Side-chain edits in an antibody against the TcpA MPN domain

The target is the MPN domain of the NAD(+) hydrolase TcpA from a Theionarchaea archaeon: VSISYLALEQIFNDTIGAGEIKVAGLLVGHPVNGGVHIARTIPTSRGTVTYVRISAEEISRAVEELNPGEKIVGWYHSRPGQGVFFSQDDIETHEKCLDFNPYFQALVIDPHQAKYGTPMADCVRFYTVR

The starting binder is an antibody Fv with heavy and light variable domains: VH: QVQLQESGPGLVKPSETLSLTCTVSGFSVSGFLWHWVRQAPGKGLEWLGVITPGGATLYNTPFTSRLTISVDTSKNQFSLKLSSVTAADTAVYYCARTYDDLFDHWGQGTLVTVSS VL: EIVLTQSPDFQSVTPKEKVTITCRASQSISRDLHWYQQKPDQSPKLLIKHASTLQSGIPSRFSGSGSGTDFTLTINSLEAEDAATYYCQQHYSLPLTFGQGTKLEIK

The two are predicted to dock like this:
């Protein structure tokens, strides 16, 4: 899995801008040798401090926004101040996405794990359930 | 009107730490990702690293052990420290912002010379 | 790390001529490449985004093309003010990298 600067910038701006509220969005990109490249995101959902999910309707609208050659290759959501881990709710959301694309990536971000000098890699975690 | 201004010492002794501050006006540092880029005299541009408003950083590989980028939201500033400098670190240092993955605003640049 | 190699390193050009500068990436970067112009003692200025989209306020004599590994910046009918160093920059993956630069001078 590789991620563009644009996608990373979008994810951090979206999740930091939401403060304590969980947000979610879709990862847009294309397959590459041995994986996927994430080129940009489509923000979709704002939740509560404890919950967020992406609906099938939101996925359908995102497909309409794709440029030629783009695919939805995964999803992200934030866990502000809670660390990066893959919860049961994350598994359920990811399983719905895998029905559309078996190479679907799940990304969890905690933008509030950042302390001065914390590497960005420690604020995000990628999961491939299958 | 977004403006970025580098400040700090123009001369640093070898083995010491180069320290610069970028002061941002026109926007909050909390809204964007912030970069340092340098350019040795007569040479090309070299990306050093990026910081999020929350303090998360990513550094270019050669600088991982020597570079620290920090942000101070209360002063609307972000900063660079590069330790153990040598003559090879003599360069014009730019702070910059990205928007939609484009470097759309740059500071004017400040020359830092590493010399005894 | 993605290496960007520009060609030529230097070119002396007569005004009104067409100038072509190339940038080759060490791997496919789709269209995730920008072009910057830097005049002496100035910070870089964005010219072309996403390989081919002209930035607002940039004269139409500038154009860009390419995808994958091979990219081209073209200046149709060079003006004296176009004397500068030109850099390609990829945003396909971190770390962000620039080409080594192409310096244009006026004969």
């Amino acid at each position: 899995v590789s991620i563009s600067y644009l996608a990373l910038e979008q994810i951090f701006n979206d999740t930091i801008g939401a403060g304590e509220i969980k947000v979610a969005g879709l990862l847009v990109g294309h397959p590459v040798n041995g994986g996927v490249h994430i080129a940009r995101t489509i923000p979709t959902s704002r939740g509560t401090v404890t919950y967020v999910r992406i609906s099938a309707e939101e996925i359908s609208r995102a497909v309409e926004e794709l440029n030629p050659g783009e695919k939805i290759v995964g999803w992200y959501h934030s866990r502000p101040g809670q660390g990066v881990f893959f919860s049961q709710d994350d598994i359920e959301t990811h399983e719905k996405c895998l029905d559309f694309n078996p190479y679907f990536q799940a990304l969890v971000i905690d933008p509030h794990q950042a302390k001065y000098g914390t590497p960005m890699a420690d604020c995000v975690r990628f999961y491939t359930v299958r | 009107q977004v403006q970025l201004q580098e400040s700090g010492p123009g001369l640093v002794k070898p083995s010491e730490t180069l320290s610069l501050t970028c002061t941002v006006s026109g926007f909050s540092v909390s809204g964007f990702l912030w970069h340092w880029v340098r350019q040795a005299p007569g040479k090309g541009l070299e990306w050093l690293g990026v910081i999020t408003p929350g303090g998360a950083t990513l550094y270019n590989t050669p600088f991982t052990s020597r570079l620290t980028i920090s942000v101070d939201t209360s002063k609307n500033q972000f900063s660079l420290k590069l330790s153990s400098v040598t003559a090879a670190d003599t360069a014009v240092y730019y702070c910059a912002r990205t928007y939609d993955d484009l470097f759309d605003h740059w500071g004017q640049g400040t020359l830092v010379t590493v010399s005894s | 790390e993605i290496v960007l190699t520009q060609s030529p390193d230097f070119q002396s050009v007569t005004p009104k001529e067409k100038v072509t500068i190339t940038c080759r990436a060490s791997q496919s970067i789709s269209r995730d490449l920008h072009w910057y112009q830097q005049k002496p003692d100035q910070s870089p200025k964005l010219l072309i985004k996403h390989a081919s989209t002209l930035q607002s306020g940039i004269p139409s004599r500038f154009s860009g093309s390419g995808s994958g590994t091979d990219f081209t910046l073209t200046i149709n009918s060079l003006e004296a003010e176009d004397a500068a160093t030109y850099y390609c920059q990829q945003h396909y993956s971190l770390p962000l990298t620039f080409g080594q630069g192409t310096k244009l001078e006026i004969k």

The site on the target includes a helical stretch bearing Tyr5, Leu6, Glu9, Phe12, Asn13 and Ile16, along with His37 on a strand and a loop that runs from Ala114 toward the helical Met120. Residues are numbered sequentially along each chain, without an antibody numbering scheme. All structures and binding effects here are computed, and it would take experiments to confirm them.

The first variant, light S93Y in CDR-L3, ranks worse than the starting design. Neither antibody can be placed reliably on the target, so there are no contacts to explain the cost of the larger side chain.

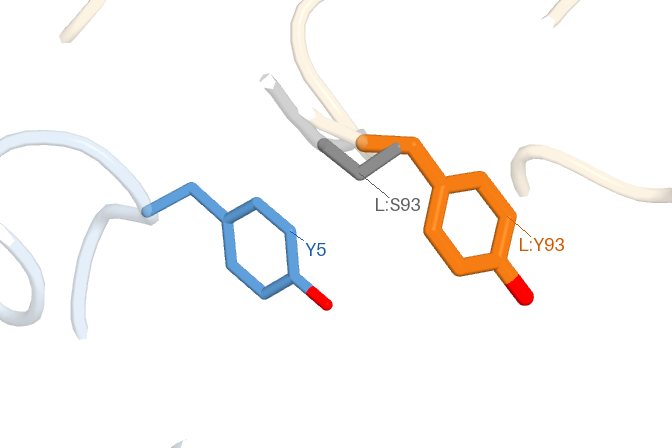
Light S93Y near target Tyr5, with the old binder laid onto the new pose, the old side chain in gray, the new one in orange and the target in blue. Dashes in these pictures mark polar contacts in a single prediction; the discussion ignores those that don't recur across predictions.

Next door, light Y92L also lowers predicted affinity. Leucine keeps some hydrophobic bulk while giving up the ring and hydroxyl, but the binding geometry is still too uncertain to interpret. The starting design remains the current lead.

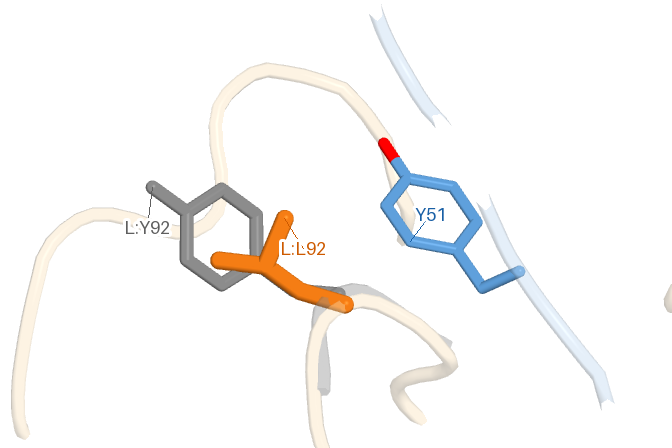
Light Y92L near target Tyr51, with the old binder laid onto the new pose.

Heavy L33F, in CDR-H1, ranks far better. The complex now has a well-defined arrangement, with heavy Phe33 resting against target Glu9 and Phe12. A flat aromatic ring plausibly covers this face of the helix better than branched leucine does. This variant becomes the current lead.

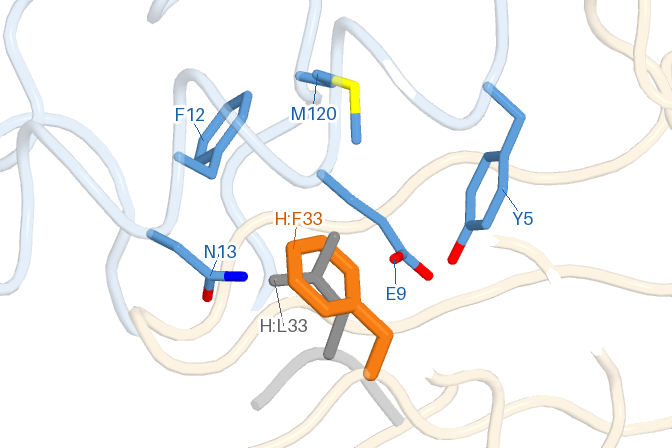
Heavy L33F with target Tyr5, Glu9, Phe12, Asn13 and Met120.

With heavy G54Q, in CDR-H2, predicted affinity is far lower. Glycine only grazes target Ile16, Ala114 and Lys115, whereas glutamine lies against Ile16, and heavy Thr52 gains contact with target Met120. Across the interface, however, light His91 loses its backbone hydrogen bond to target Tyr5. Accommodating the long polar side chain may shift the whole antibody.

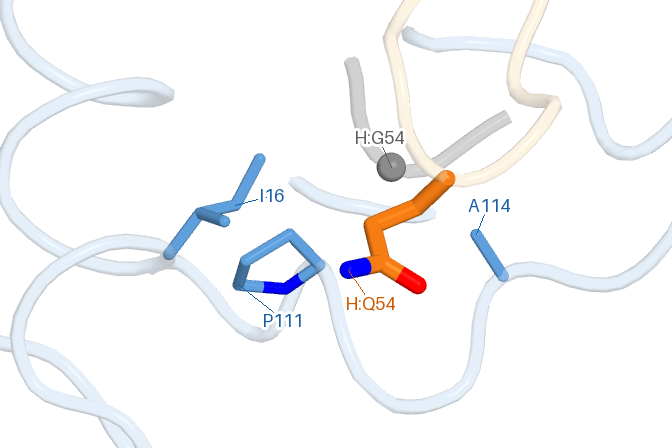
Heavy G54Q with target Ile16, Pro111 and Ala114.

Heavy G54V, at the same position, ranks about level with the current lead. Valine nestles among target Phe12, Ile16, Pro111 and Ala114, and heavy Pro53 now meets Ile16 too. A compact side chain apparently fits here, but the added contact brings no clear benefit, so glycine stays.

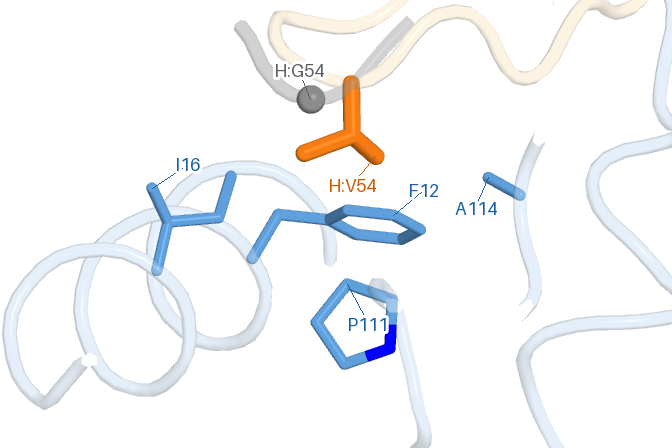
Heavy G54V with target Phe12, Ile16, Pro111 and Ala114.

The light Y92W variant ranks far worse. In the current lead, light Tyr92 leans on target His37; with tryptophan, the antibody has no dependable placement. The larger ring system may be a poor match for the space, even though it is aromatic too.

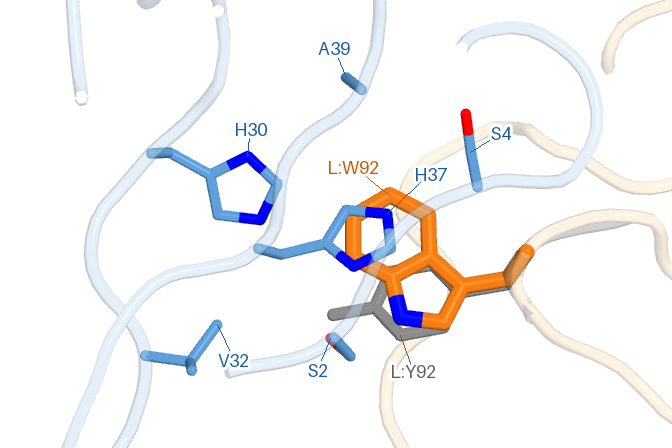
Light Y92W laid onto the earlier design's pose, with target Ser2, Ser4, His30, Val32, His37 and Ala39.

Predicted affinity also falls steeply with light L96P. Leucine sits against target Tyr5, and the proline variant leaves the binding geometry unresolved. Proline has less reach and restricts the backbone, so it could both remove that support and distort CDR-L3.

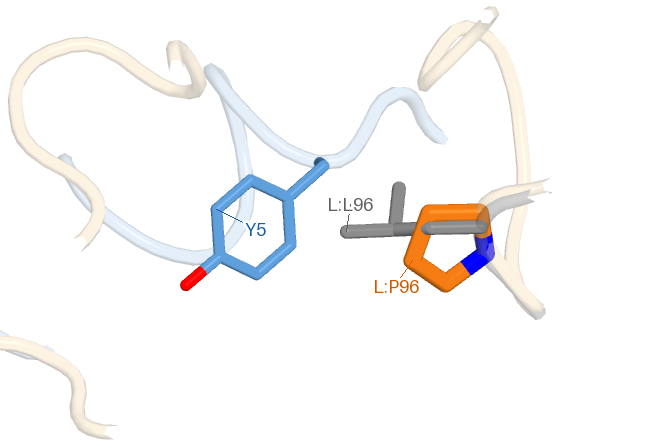
Light L96P laid onto the earlier design's pose, with target Tyr5.

Heavy D100N, in CDR-H3, ranks better. Both residues hydrogen-bond to target Glu9 through their backbone, so a likely benefit is the removal of a negative charge near that glutamate with little change in shape. Elsewhere, heavy Pro53 gains contact with target Ile16, and heavy Gly55 forms a backbone hydrogen bond with target Gly117. The edit joins heavy L33F in the current lead.

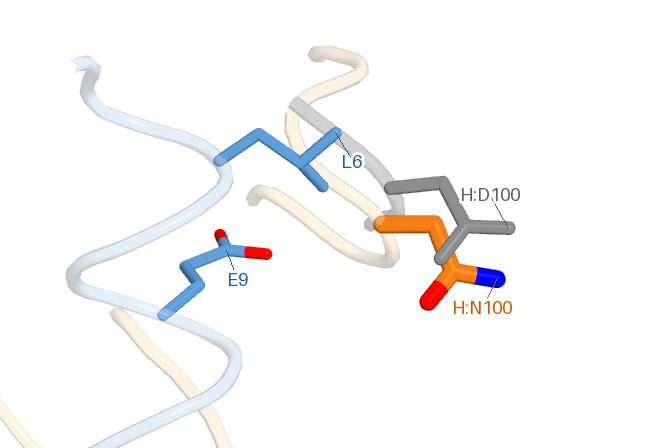
Heavy D100N with target Leu6 and Glu9.

In the same loop, heavy T98Y gives far lower predicted affinity. Threonine hydrogen-bonds to target Tyr5 and Glu9 while fitting closely against Tyr5. The variant cannot be positioned with confidence, which suggests that tyrosine is too large to put its hydroxyl where threonine does.

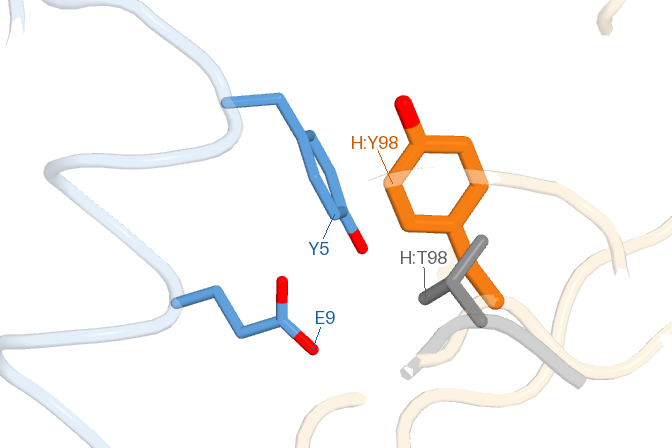
Heavy T98Y with target Tyr5 and Glu9.

Heavy G55Q leaves the ranking essentially unchanged and is not kept. The backbone bond to target Gly117 disappears, and glutamine merely brushes target Ala114, Lys115 and Thr118. That bond therefore seems to contribute little.

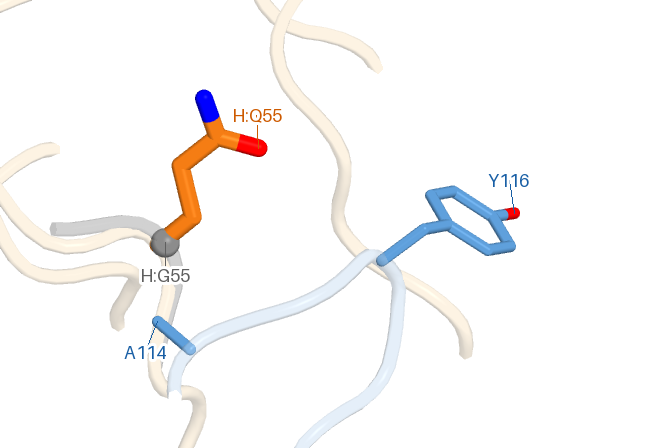
Heavy G55Q with target Ala114 and Tyr116.

Predicted affinity is higher with light H91V, in CDR-L3. Valine preserves the main-chain hydrogen bond that histidine makes with target Tyr5, and neighboring light Tyr92 gains a hydrogen bond to target His37. The smaller, branched side chain may help indirectly by letting the loop settle against the target. This edit is carried forward in the current lead.

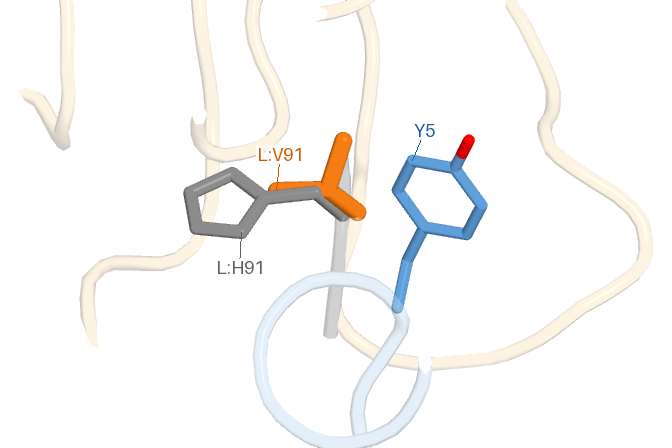
Light H91V with target Tyr5.

Heavy A56R, in CDR-H2, ranks worse. Alanine contacts target Met120, while arginine stretches across target Phe12, Thr118, Met120 and Cys123 and hydrogen-bonds to the backbone of Asp110 and His112. Meanwhile, heavy Asp101 loses its backbone bond to target Glu9, and light Tyr92 loses its bond to target His37. Those losses, perhaps with the cost of burying a charge, appear to outweigh the new contacts.

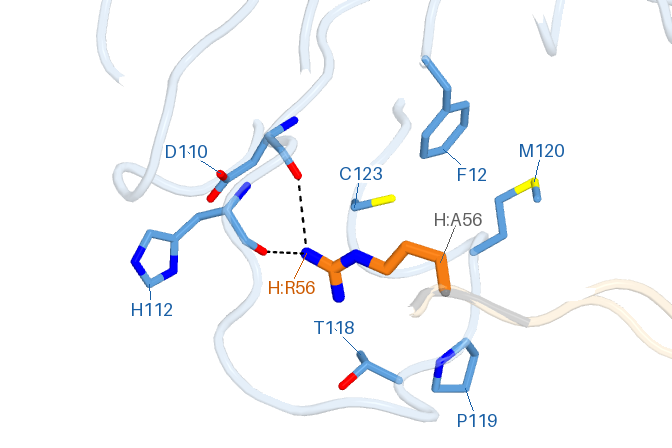
Heavy A56R with target Phe12, Asp110, His112, Thr118, Pro119, Met120 and Cys123.

With heavy G55L, predicted affinity holds about steady. Glycine in the current lead only skims the target loop from Ala114 to Thr118, and leucine makes similarly faint contact with Ala114, Lys115 and Tyr116. The hydrophobic side chain seems to find no pocket, and the edit is not retained.

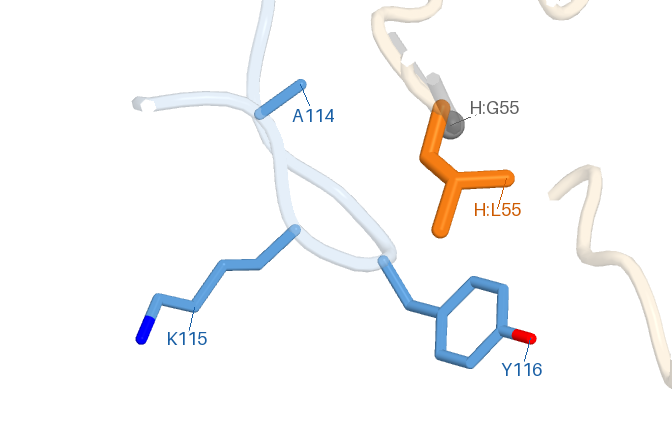
Heavy G55L with target Ala114, Lys115 and Tyr116.

Heavy H35V, in CDR-H1, ranks about the same as the current lead. Histidine both presses against target Tyr5 and hydrogen-bonds to it, whereas valine hardly reaches it. Heavy Asp101 also loses contact with Tyr5, and light Tyr92 loses its bond to target His37. Heavy Phe33, however, gains contact with target Tyr5 and Leu8, which may compensate. Histidine stays.

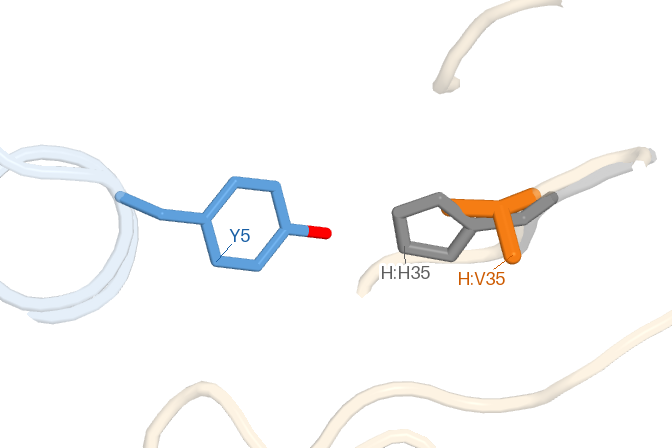
Heavy H35V with target Tyr5.

Heavy P53N likewise makes no appreciable difference to predicted affinity. Proline's nonpolar contact with target Ile16 gives way to a hydrogen bond from asparagine to target Asn13, and heavy Phe33 picks up target Tyr5. This looks like an even trade, and the current lead is unchanged.

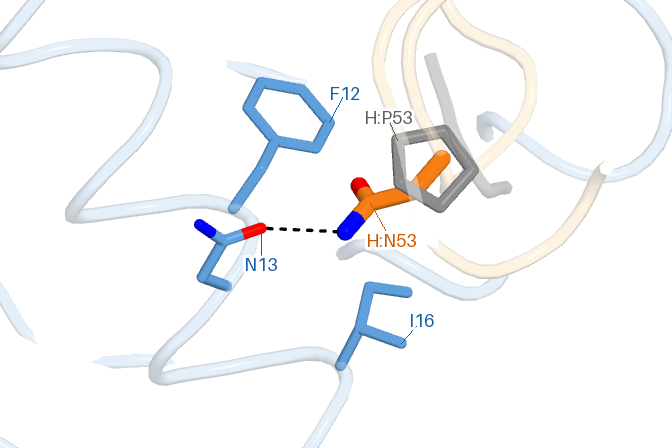
Heavy P53N with target Phe12, Asn13 and Ile16.

Light Y92V ranks far worse. Tyrosine lies against target His37 and hydrogen-bonds to it, but valine makes only glancing contact with target Ile3, Ser4, Tyr5 and His37. Heavy Asp101 and light Leu94 also lose their packing against Tyr5, so removing the ring appears to loosen the surrounding interface.

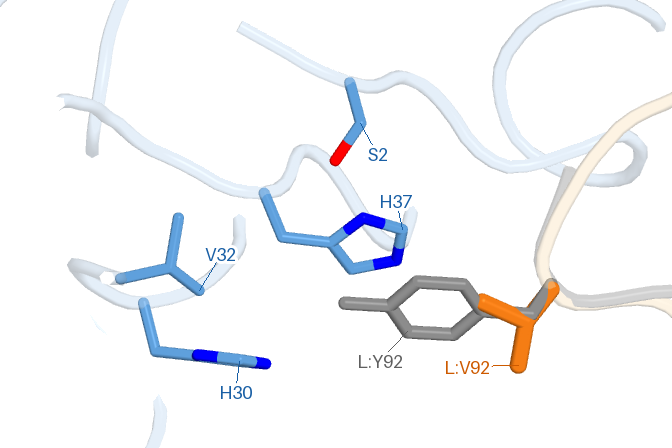
Light Y92V with target Ser2, His30, Val32 and His37.

The best design overall combines heavy L33F, heavy D100N and light H91V. It ranks far better than the start and has a confidently predicted interface.

Its sequence is: VH: QVQLQESGPGLVKPSETLSLTCTVSGFSVSGFFWHWVRQAPGKGLEWLGVITPGGATLYNTPFTSRLTISVDTSKNQFSLKLSSVTAADTAVYYCARTYNDLFDHWGQGTLVTVSS VL: EIVLTQSPDFQSVTPKEKVTITCRASQSISRDLHWYQQKPDQSPKLLIKHASTLQSGIPSRFSGSGSGTDFTLTINSLEAEDAATYYCQQVYSLPLTFGQGTKLEIK

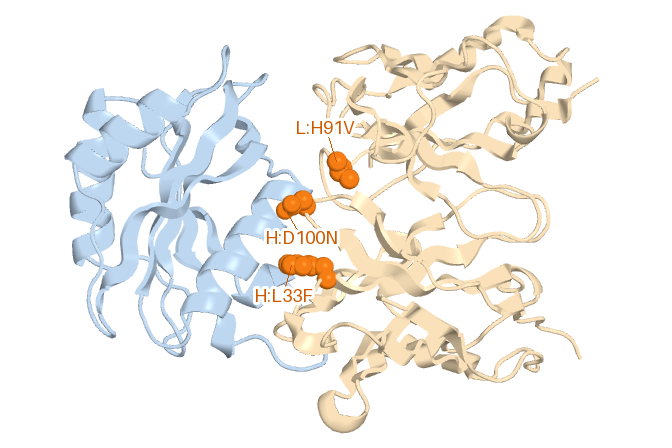
The final complex, with the target in pale blue, the binder in pale orange and the side chains that differ from the start as orange spheres.

The predictions favor a binder that closely surrounds target Tyr5 and follows its helix past Glu9 to Phe12. Heavy His35, Thr98 and Asp101 and light Leu94 and Leu96 gather around Tyr5, while the backbone of light Val91 bonds to it. Among the residues compared, the preferred ones are an aromatic phenylalanine at heavy 33, a small hydrogen-bonding threonine at heavy 98, a neutral asparagine at heavy 100 near target Glu9, a compact valine at light 91 and a leucine at light 96. Beside target His37, light 92 favors tyrosine over leucine, valine and tryptophan. The fit of its ring may matter more than its hydrogen bond, which one variant loses at no net cost.

On the other flank, heavy Thr52, Pro53, Ala56 and Leu58 cover target Phe12, Ile16 and Met120. Heavy Thr57 makes backbone bonds with target Thr118 and Met120, and heavy Val71 in the framework meets target Tyr116. Heavy positions 53 and 55 tolerate the substitutions tried, as does heavy 35, but the models favor keeping heavy 54 and 56 small. They disfavor long polar side chains at those two positions, tyrosine at heavy 98 and proline at light 96, as well as tyrosine at light 93 in the starting design. Extra contact from CDR-H2 is predicted to be a poor exchange when it costs the backbone bonds to target Tyr5 or Glu9.